Designing a nanobody against a methyltransferase

The target is 2-heptaprenyl-1,4-naphthoquinone methyltransferase from Chloroflexota.

Target sequence: MSRWYDFIAGGSERKFMDLGIKQLHPQPGEHILEIGCGTGHGLISLAMAVSSSGYIFGLDISDGMLTQTRAHLSKKGLSYPVYLQLGDACHLPYSSNVFSAVFFSFTLELFDTPDIPLVLAECERILKADGRIGIVCLSKQGTLPVRIYERFHEIMPALVDCRPILVQPILIQAAFKIIATKSKNMWGLPVDIVTAKITKEPIGGKE

Starting nanobody, numbered sequentially along the chain: QVQLQESGGGLVQAGGSLRLSCAASGNISIIKAMGWYRQAPGKEREFVAAINRRDFISYADSVKGRFTISRDNAKNTVYLQMNSLKPEDTAVYYCASLDGKYWGQGTQVTVSS

Predicted starting complex, target first:
């Protein structure tokens, strides 16, 4: 099991994940999907924010990771259900127009570059017409010394294309409207925290 | 089969302004979004600003409030208005499609202190 977040010292990413969830601003009654749900910290935070009137879904491609996630959720004793699904974000196993929001924390940069547009197209499909996406990721913005890139490869040799990404142009190319950005620093590594909304044509509208 | 041509670079004093233009020609209907990138000597190319056909815009934090991206569909041209220029804005500025497939040749911007 090669887990990117284990590489970042296990808990350092929680601070930035929490900032991303705060910026996403989940509301009571919302339906939210976390893609790459990891240790379940994000799922717990999302579940508390949407309360008993909302629904939280977690999707991961790794069954081993979901087993750990279920164990963590059980230990926390959540009063609200969190629905876990094994799946590939390029082919999300959900109906169109279901979710209020989709959230990624240190996950989007793990997809191969050609797959990122496919993942975002699936996110657009499952989001409600006024839905939004929140992304916390390592940023390629600014200057990174070659030494930092070399250390990424040493720690995570099993992940192809594991690298910082430029999420802002990726979202603009995919026709998401960016509504909030923050840039932070994690141990010398730039981190972007971005919230964007979709602007679908309403179903049944004349166009 | 898209060609991108930047113009408007030059030498300017700190605090000054420049306007860059990027004219697109060829099969431009395949371009969904355009942007500006810059590369200073010895550094990696970095994102500056992006705009798509629906006028969704994003800026790098280092240029927010100082730079403005816009487009003119009739001329197939994207502009970058750069105000309050600083020496650290010195770089070669590239126009590019955001899918990374088409790049201009670059235009030099030099900001003297």
């Amino acid at each position: 099991m090669s887990r990117w977040y284990d590489f970042i010292a296990g808990g350092s990413e929680r601070k930035f994940m929490d900032l991303g969830i705060k910026q996403l601003h989940p509301q009571p009654g919302e339906h939210i999907l976390e893609i790459g749900c990891g240790t379940g910290h994000g799922l717990i935070s999302l579940a508390m924010a949407v309360s008993s009137s909302g629904y939280i879904f977690g999707l991961d491609i790794s069954d081993g990771m979901l087993t750990q996630t279920r164990a963590h959720l059980s230990k926390k004793g959540l009063s609200y259900p969190v629905y876990l699904q094994l799946g590939d974000a390029c082919h999300l196993p959900y109906s169109s127009n279901v979710f209020s929001a989709v959230f990624f924390s240190f996950t989007l940069e793990l997809f191969d570059t050609p797959d990122i547009p496919l993942v975002l197209a699936e996110c657009e499909r499952i989001l409600k017409a006024d839905g939004r996406i929140g992304i916390v990721c390592l940023s390629k913005q600014g200057t990174l010394p070659v030494r930092i890139y070399e250390r990424f490869h040493e720690i995570m040799p099993a992940l192809v294309d594991c690298r910082p990404i430029l999420v802002q142009p990726i979202l603009i190319q995919a026709a998401f409207k960016i509504i909030a950005t923050k840039s932070k620093n994690m141990w010398g590594l730039p981190v972007d925290i971005v919230t964007a909304k979709i602007t679908k044509e309403p179903i049944g509208g004349k166009e | 089969q898209v060609q991108l041509q930047e113009s408007g670079g030059g030498l300017v004093q700190a605090g000054g302004s420049l306007r860059l233009s990027c004219a697109a020609s060829g099969n431009i209907s395949i371009i969904k979004a355009m942007g500006w990138y810059r590369q200073a000597p010895g550094k990696e190319r970095e994102f500056v600003a992006a705009i798509n056909r629906r006028d969704f815009i994003s800026y790098a934090d280092s240029v927010k409030g100082r730079f403005t991206i816009s487009r003119d569909n009739a001329k197939n041209t994207v502009y970058l208005q750069m105000n309050s220029l600083k020496p650290e804005d010195t770089a070669v500025y590239y126009c590019a499609s955001l899918d990374g497939k088409y790049w201009g040749q670059g235009t030099q911007v030099t900001v003297s202190s």

All structures and outcomes here come from computer predictions, not from measurements.

How would A33W change the binder's interaction with the target? Prediction: it would weaken it greatly. In CDR1, A33 rests against target I172 and Q173, on a helix. With tryptophan there, no reliable pose emerges, probably because the large ring does not fit. The starting design remains the reference, the best so far.

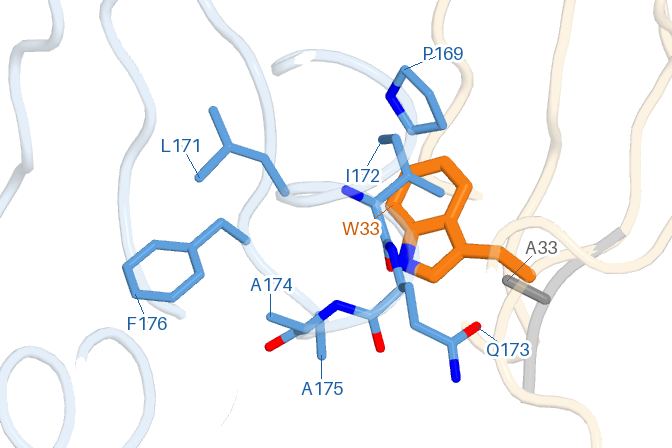
A33W overlaid on the reference pose near target I172 and Q173, with the old side chain gray, the new one orange and target residues blue. Dashes in these pictures mark polar contacts in a single prediction; the description keeps to bonds found in a majority of the models.

Does the binder bind better with F56Y in CDR2? Prediction: yes, better. The ring still lies against target A175, F176 and K177, while packing on target T199 becomes a hydrogen bond, plausibly through the added hydroxyl. The binder's R54 shifts its backbone hydrogen bond from target T199 to E201, and its F47 and S58 lose touch with target Q168. This variant becomes the reference.

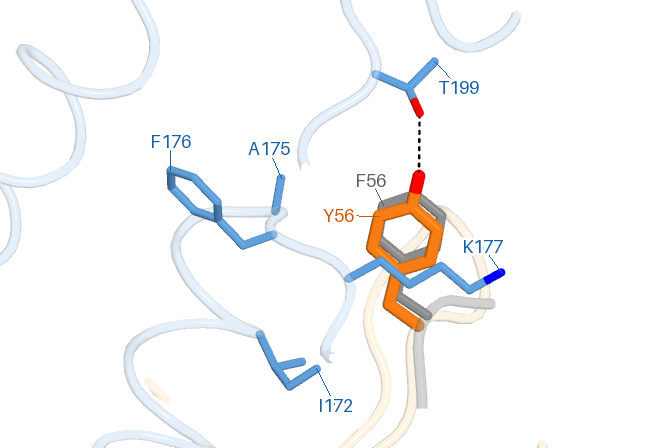
F56Y with target A175, F176, K177 and T199.

Would a variant with I28T, S58A and L98I bind more tightly or more loosely than the reference? Prediction: much more tightly. Position 28 in CDR1 has no lasting contact either way. In CDR2, S58 packs on target I172, whereas A58 meets both I172 and Q168. In CDR3, I98 keeps leucine's contacts with target P169 and Q173 but gives up I172. The gain comes even though the binder's D61 now approaches the like-charged target D192. A snugger fit along the helix may explain it, but no substitution can be credited alone. All three carry forward.

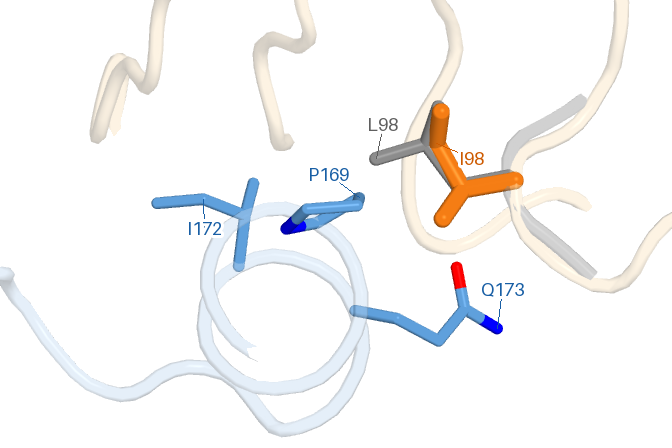
L98I with target P169, I172 and Q173.

If we introduce N52F, A58L and I98H, should we expect improvement? Prediction: no, expect a steep decline. N52 in CDR2 packs on target I172 and hydrogen-bonds to its backbone, which a phenylalanine side chain cannot do. Leucine adds bulk beside the same helix, and histidine puts a polar ring by target P169. Any of these could be why no dependable pose is found, and none is kept.

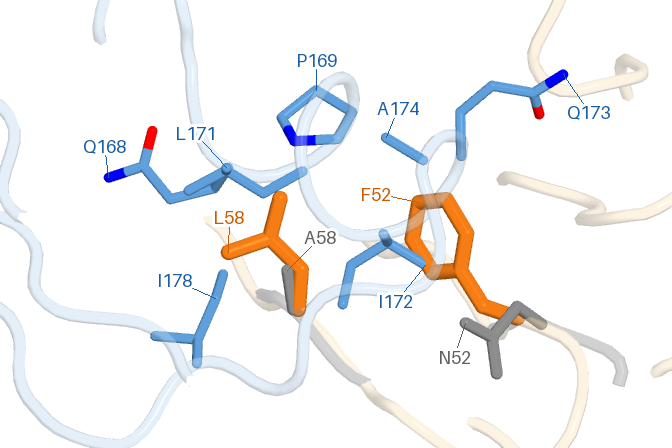
A58L and N52F overlaid on the reference pose, near target Q168, I172 and Q173.

Gain, loss or no change from A33V? Prediction: a large loss. A33 now makes a backbone hydrogen bond to target Q173 as well as packing on I172 and Q173. Valine adds just two methyl groups, yet the complex cannot be placed with confidence. Together with the tryptophan trial, this suggests very little spare room, so alanine stays.

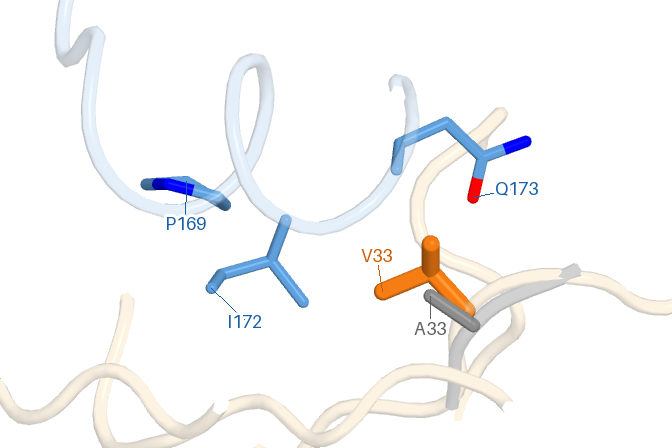
A33V overlaid on the reference pose, beside target P169, I172 and Q173.

How would N52I, R53K and Y56H, all in CDR2, change the interaction? Prediction: they would weaken it sharply. Isoleucine cannot supply asparagine's side-chain hydrogen bond, and histidine offers target A175, F176 and K177 a smaller, more polar ring. R53 only grazes target I203 and E207, making lysine a less obvious cause. The pose becomes too uncertain to assign blame, and the reference stands.

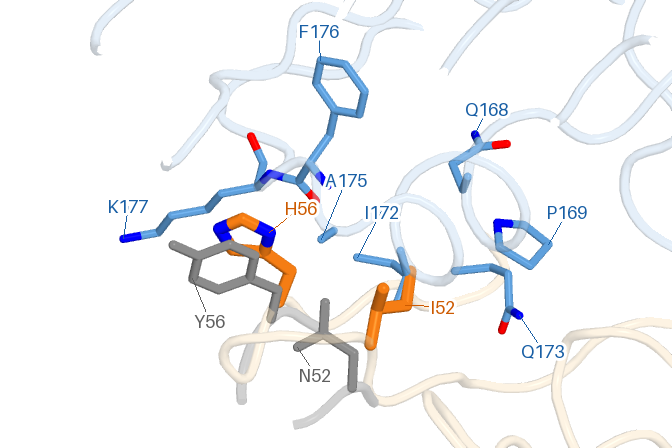
Y56H and N52I overlaid on the reference pose, near target I172, A175, F176 and K177.

Does the binder bind better with Y56D? Prediction: no, far worse. Aspartate might seem a good partner for target K177, but it only packs against that lysine and forfeits target A175, F176 and T199. A new salt bridge between the binder's E44 and target K140 does not compensate. This patch appears to favor a broad ring over an opposite charge, and tyrosine stays.

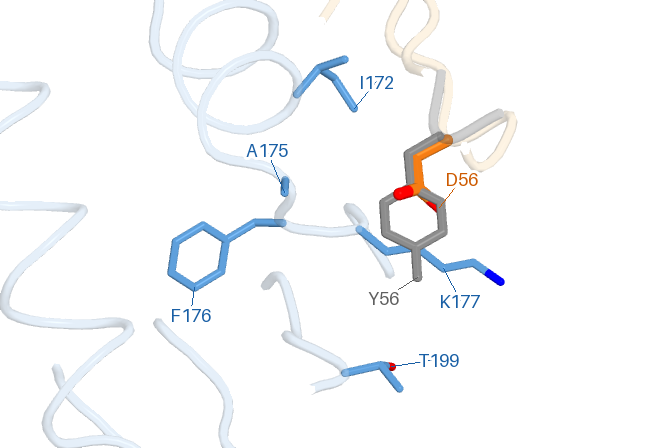
Y56D with target A175, F176, K177 and T199.

With Y56S and I98H, is binding tighter or looser than in the reference? Prediction: much looser. Serine retains a hydroxyl but lacks the ring that covers target A175, F176 and K177, while histidine replaces the aliphatic contact with target P169 and Q173. No credible pose results. The aspartate trial suggests that losing the ring could be enough, though histidine may contribute. Both are dropped.

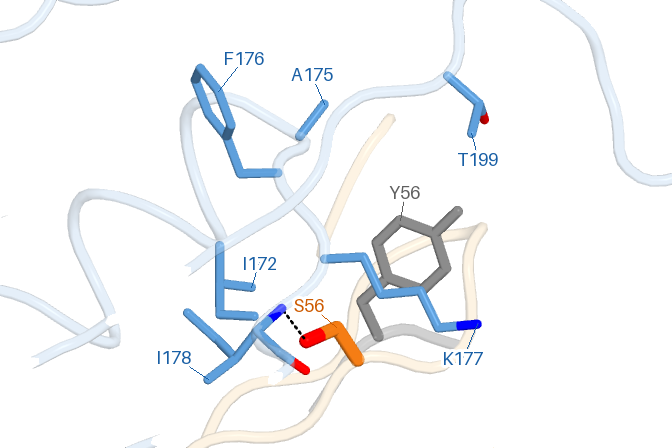
Y56S with target A175, F176, K177 and T199.

Should we expect improvement from Y56F, A58W and I98F? Prediction: no, expect a severe decline, with no well-defined pose. Phenylalanine at 56 gives up the hydrogen bond to target T199, but the starting design accommodates that residue. Crowding is the likelier explanation, with tryptophan against target Q168 and I172 or phenylalanine against target P169 and Q173. The reference is unchanged.

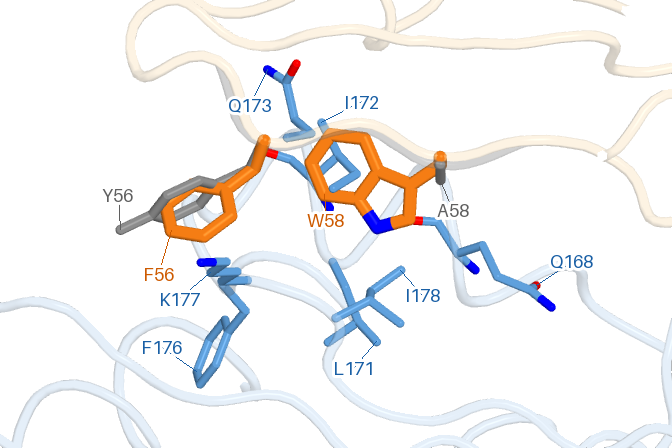
Y56F and A58W overlaid on the reference pose, near target Q168, I172, F176 and K177.

Gain, loss or no change from I51V, A58N and I98P? Prediction: a heavy loss. I51 in CDR2 only brushes target I172. Asparagine brings a larger, polar group to alanine's place by target Q168 and I172, and proline may distort CDR3 where it meets target P169 and Q173. Without a trustworthy pose these remain guesses, and all three are discarded.

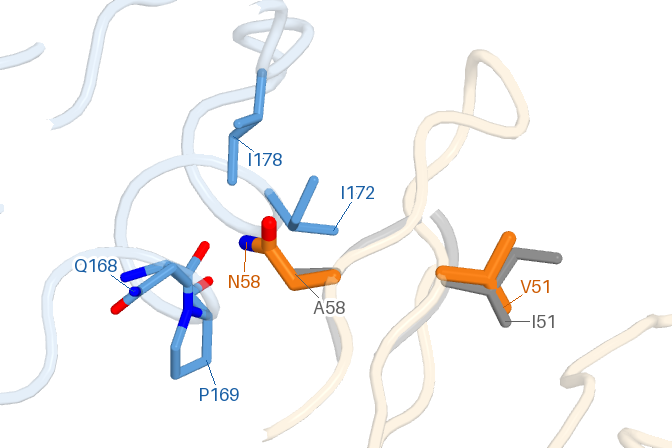
A58N and I51V overlaid on the reference pose, near target Q168, P169, I172 and I178.

How would Y56W and I57F in CDR2 change the interaction? Prediction: they would strengthen it. Tryptophan keeps the packing on target A175, F176 and K177, and packs on T199 where tyrosine makes a hydrogen bond. Position 57 makes only glancing contact with target I172, before and after. The wider ring at 56 may outweigh the lost bond, but neither substitution is tested alone. The pair joins the reference.

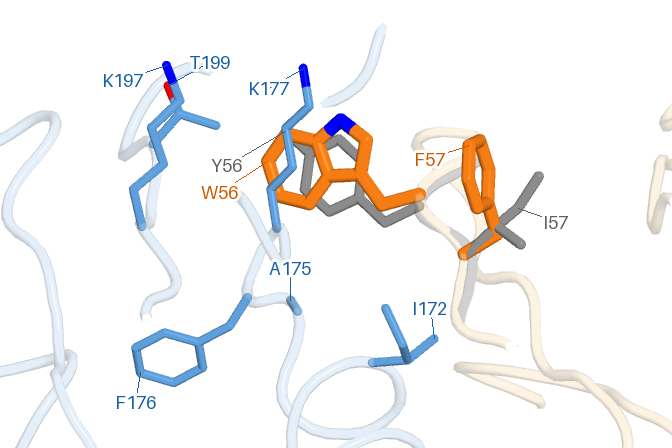
Y56W and I57F with target I172, A175, F176, K177 and T199.

Does the binder bind better with K32R, R54Q and F57L? Prediction: no, much worse. R54 packs on target T199 and I203 and hydrogen-bonds to the backbone of E201, whereas the shorter glutamine holds no steady contact. The binder's A50 also loses target I172. Position 32 in CDR1 still only skims target Q173, and L57 lightly touches target I172 and I178. The lost arginine contacts probably contribute, and nothing is carried forward.

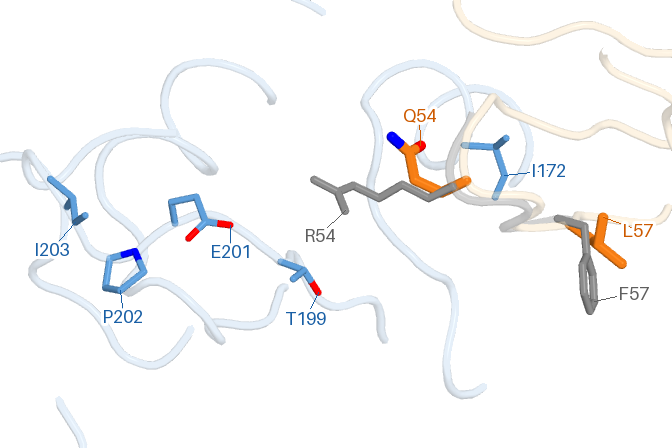
R54Q and F57L with target I172, T199, E201 and I203.

Would N52E bind more tightly or more loosely than the reference? Prediction: far more loosely, with no convincing pose. Asparagine's amide can donate a hydrogen bond to the backbone of target I172. Glutamate is longer, negatively charged and normally unable to donate one. Losing that bond is a plausible cause, consistent with the variants carrying phenylalanine or isoleucine here. Asparagine stays.

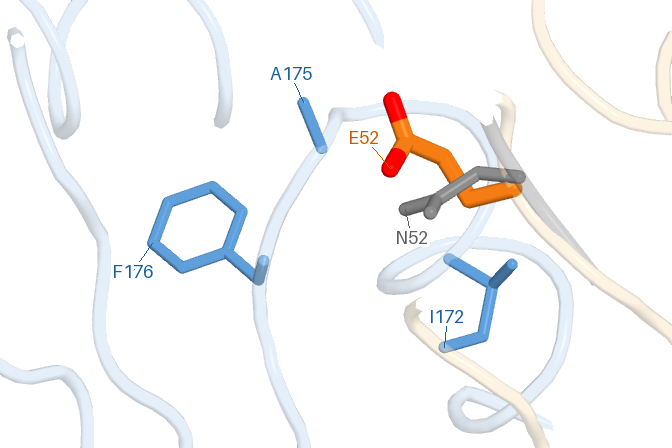
N52E overlaid on the reference pose, beside target I172, A175 and F176.

If we introduce K32R and F57W, should the binder improve? Prediction: no, expect a large decline. Both positions stay at the fringe, 32 by target Q173 and 57 by target I172, so their own contacts do not explain it. The binder's R54, however, trades its packing on target T199 and I203 and its bond to the E201 backbone for a salt bridge with E201, apparently a poor exchange. Neither substitution is kept.

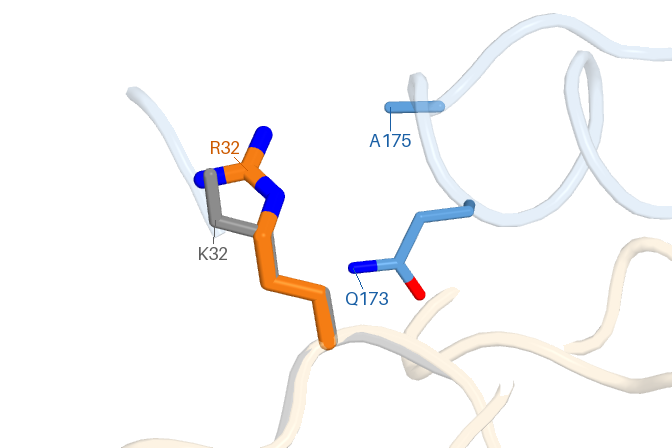
K32R with target Q173 and A175.

Gain, loss or no change from R54N? Prediction: a loss. Asparagine keeps none of arginine's contacts with target T199, E201 and I203. As with glutamine, the side chain seems too short to reach this loop. The drop is smaller than in the R54Q trial, so the other substitutions there may have added to the cost. Arginine stays.

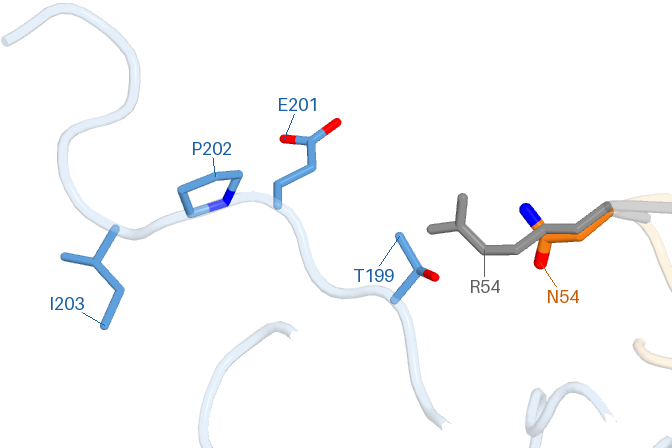
R54N with target T199, E201, P202 and I203.

The best design overall carries I28T, F56W, I57F, S58A and L98I. It is predicted to bind far better than the start, with a confidently modelled interface.

Final sequence: QVQLQESGGGLVQAGGSLRLSCAASGNTSIIKAMGWYRQAPGKEREFVAAINRRDWFAYADSVKGRFTISRDNAKNTVYLQMNSLKPEDTAVYYCASIDGKYWGQGTQVTVSS

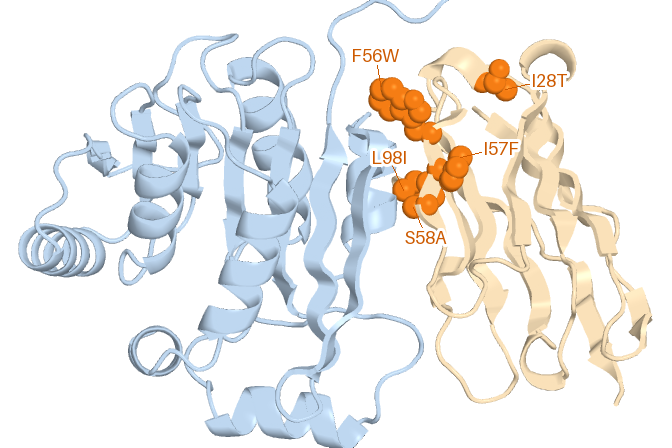
The final complex, with the target pale blue, the binder pale orange and side chains that differ from the start as orange spheres.

What does this target want from a binder? The predictions favor a close fit against its helix at Q168, P169, I172 and Q173. On the binder, that means alanine at 33, asparagine at 52 to bond with the target backbone, and probably a small residue at 58 and a branched aliphatic one at 98. They also favor a large aromatic ring at 56, covering target A175, F176, K177 and T199, and a long arginine at 54, reaching target T199, E201 and I203. The binder's A50 and its framework residues F47 and D61 add contacts that these trials never vary.

The predictions disfavor extra bulk at 33, acidic residues at 52 or 56, and a shorter side chain at 54. Larger residues at 58, rings at 98 and arginine at 32 also merit caution, though they appear only in combinations. A new salt bridge does not appear to make up for lost packing on this surface.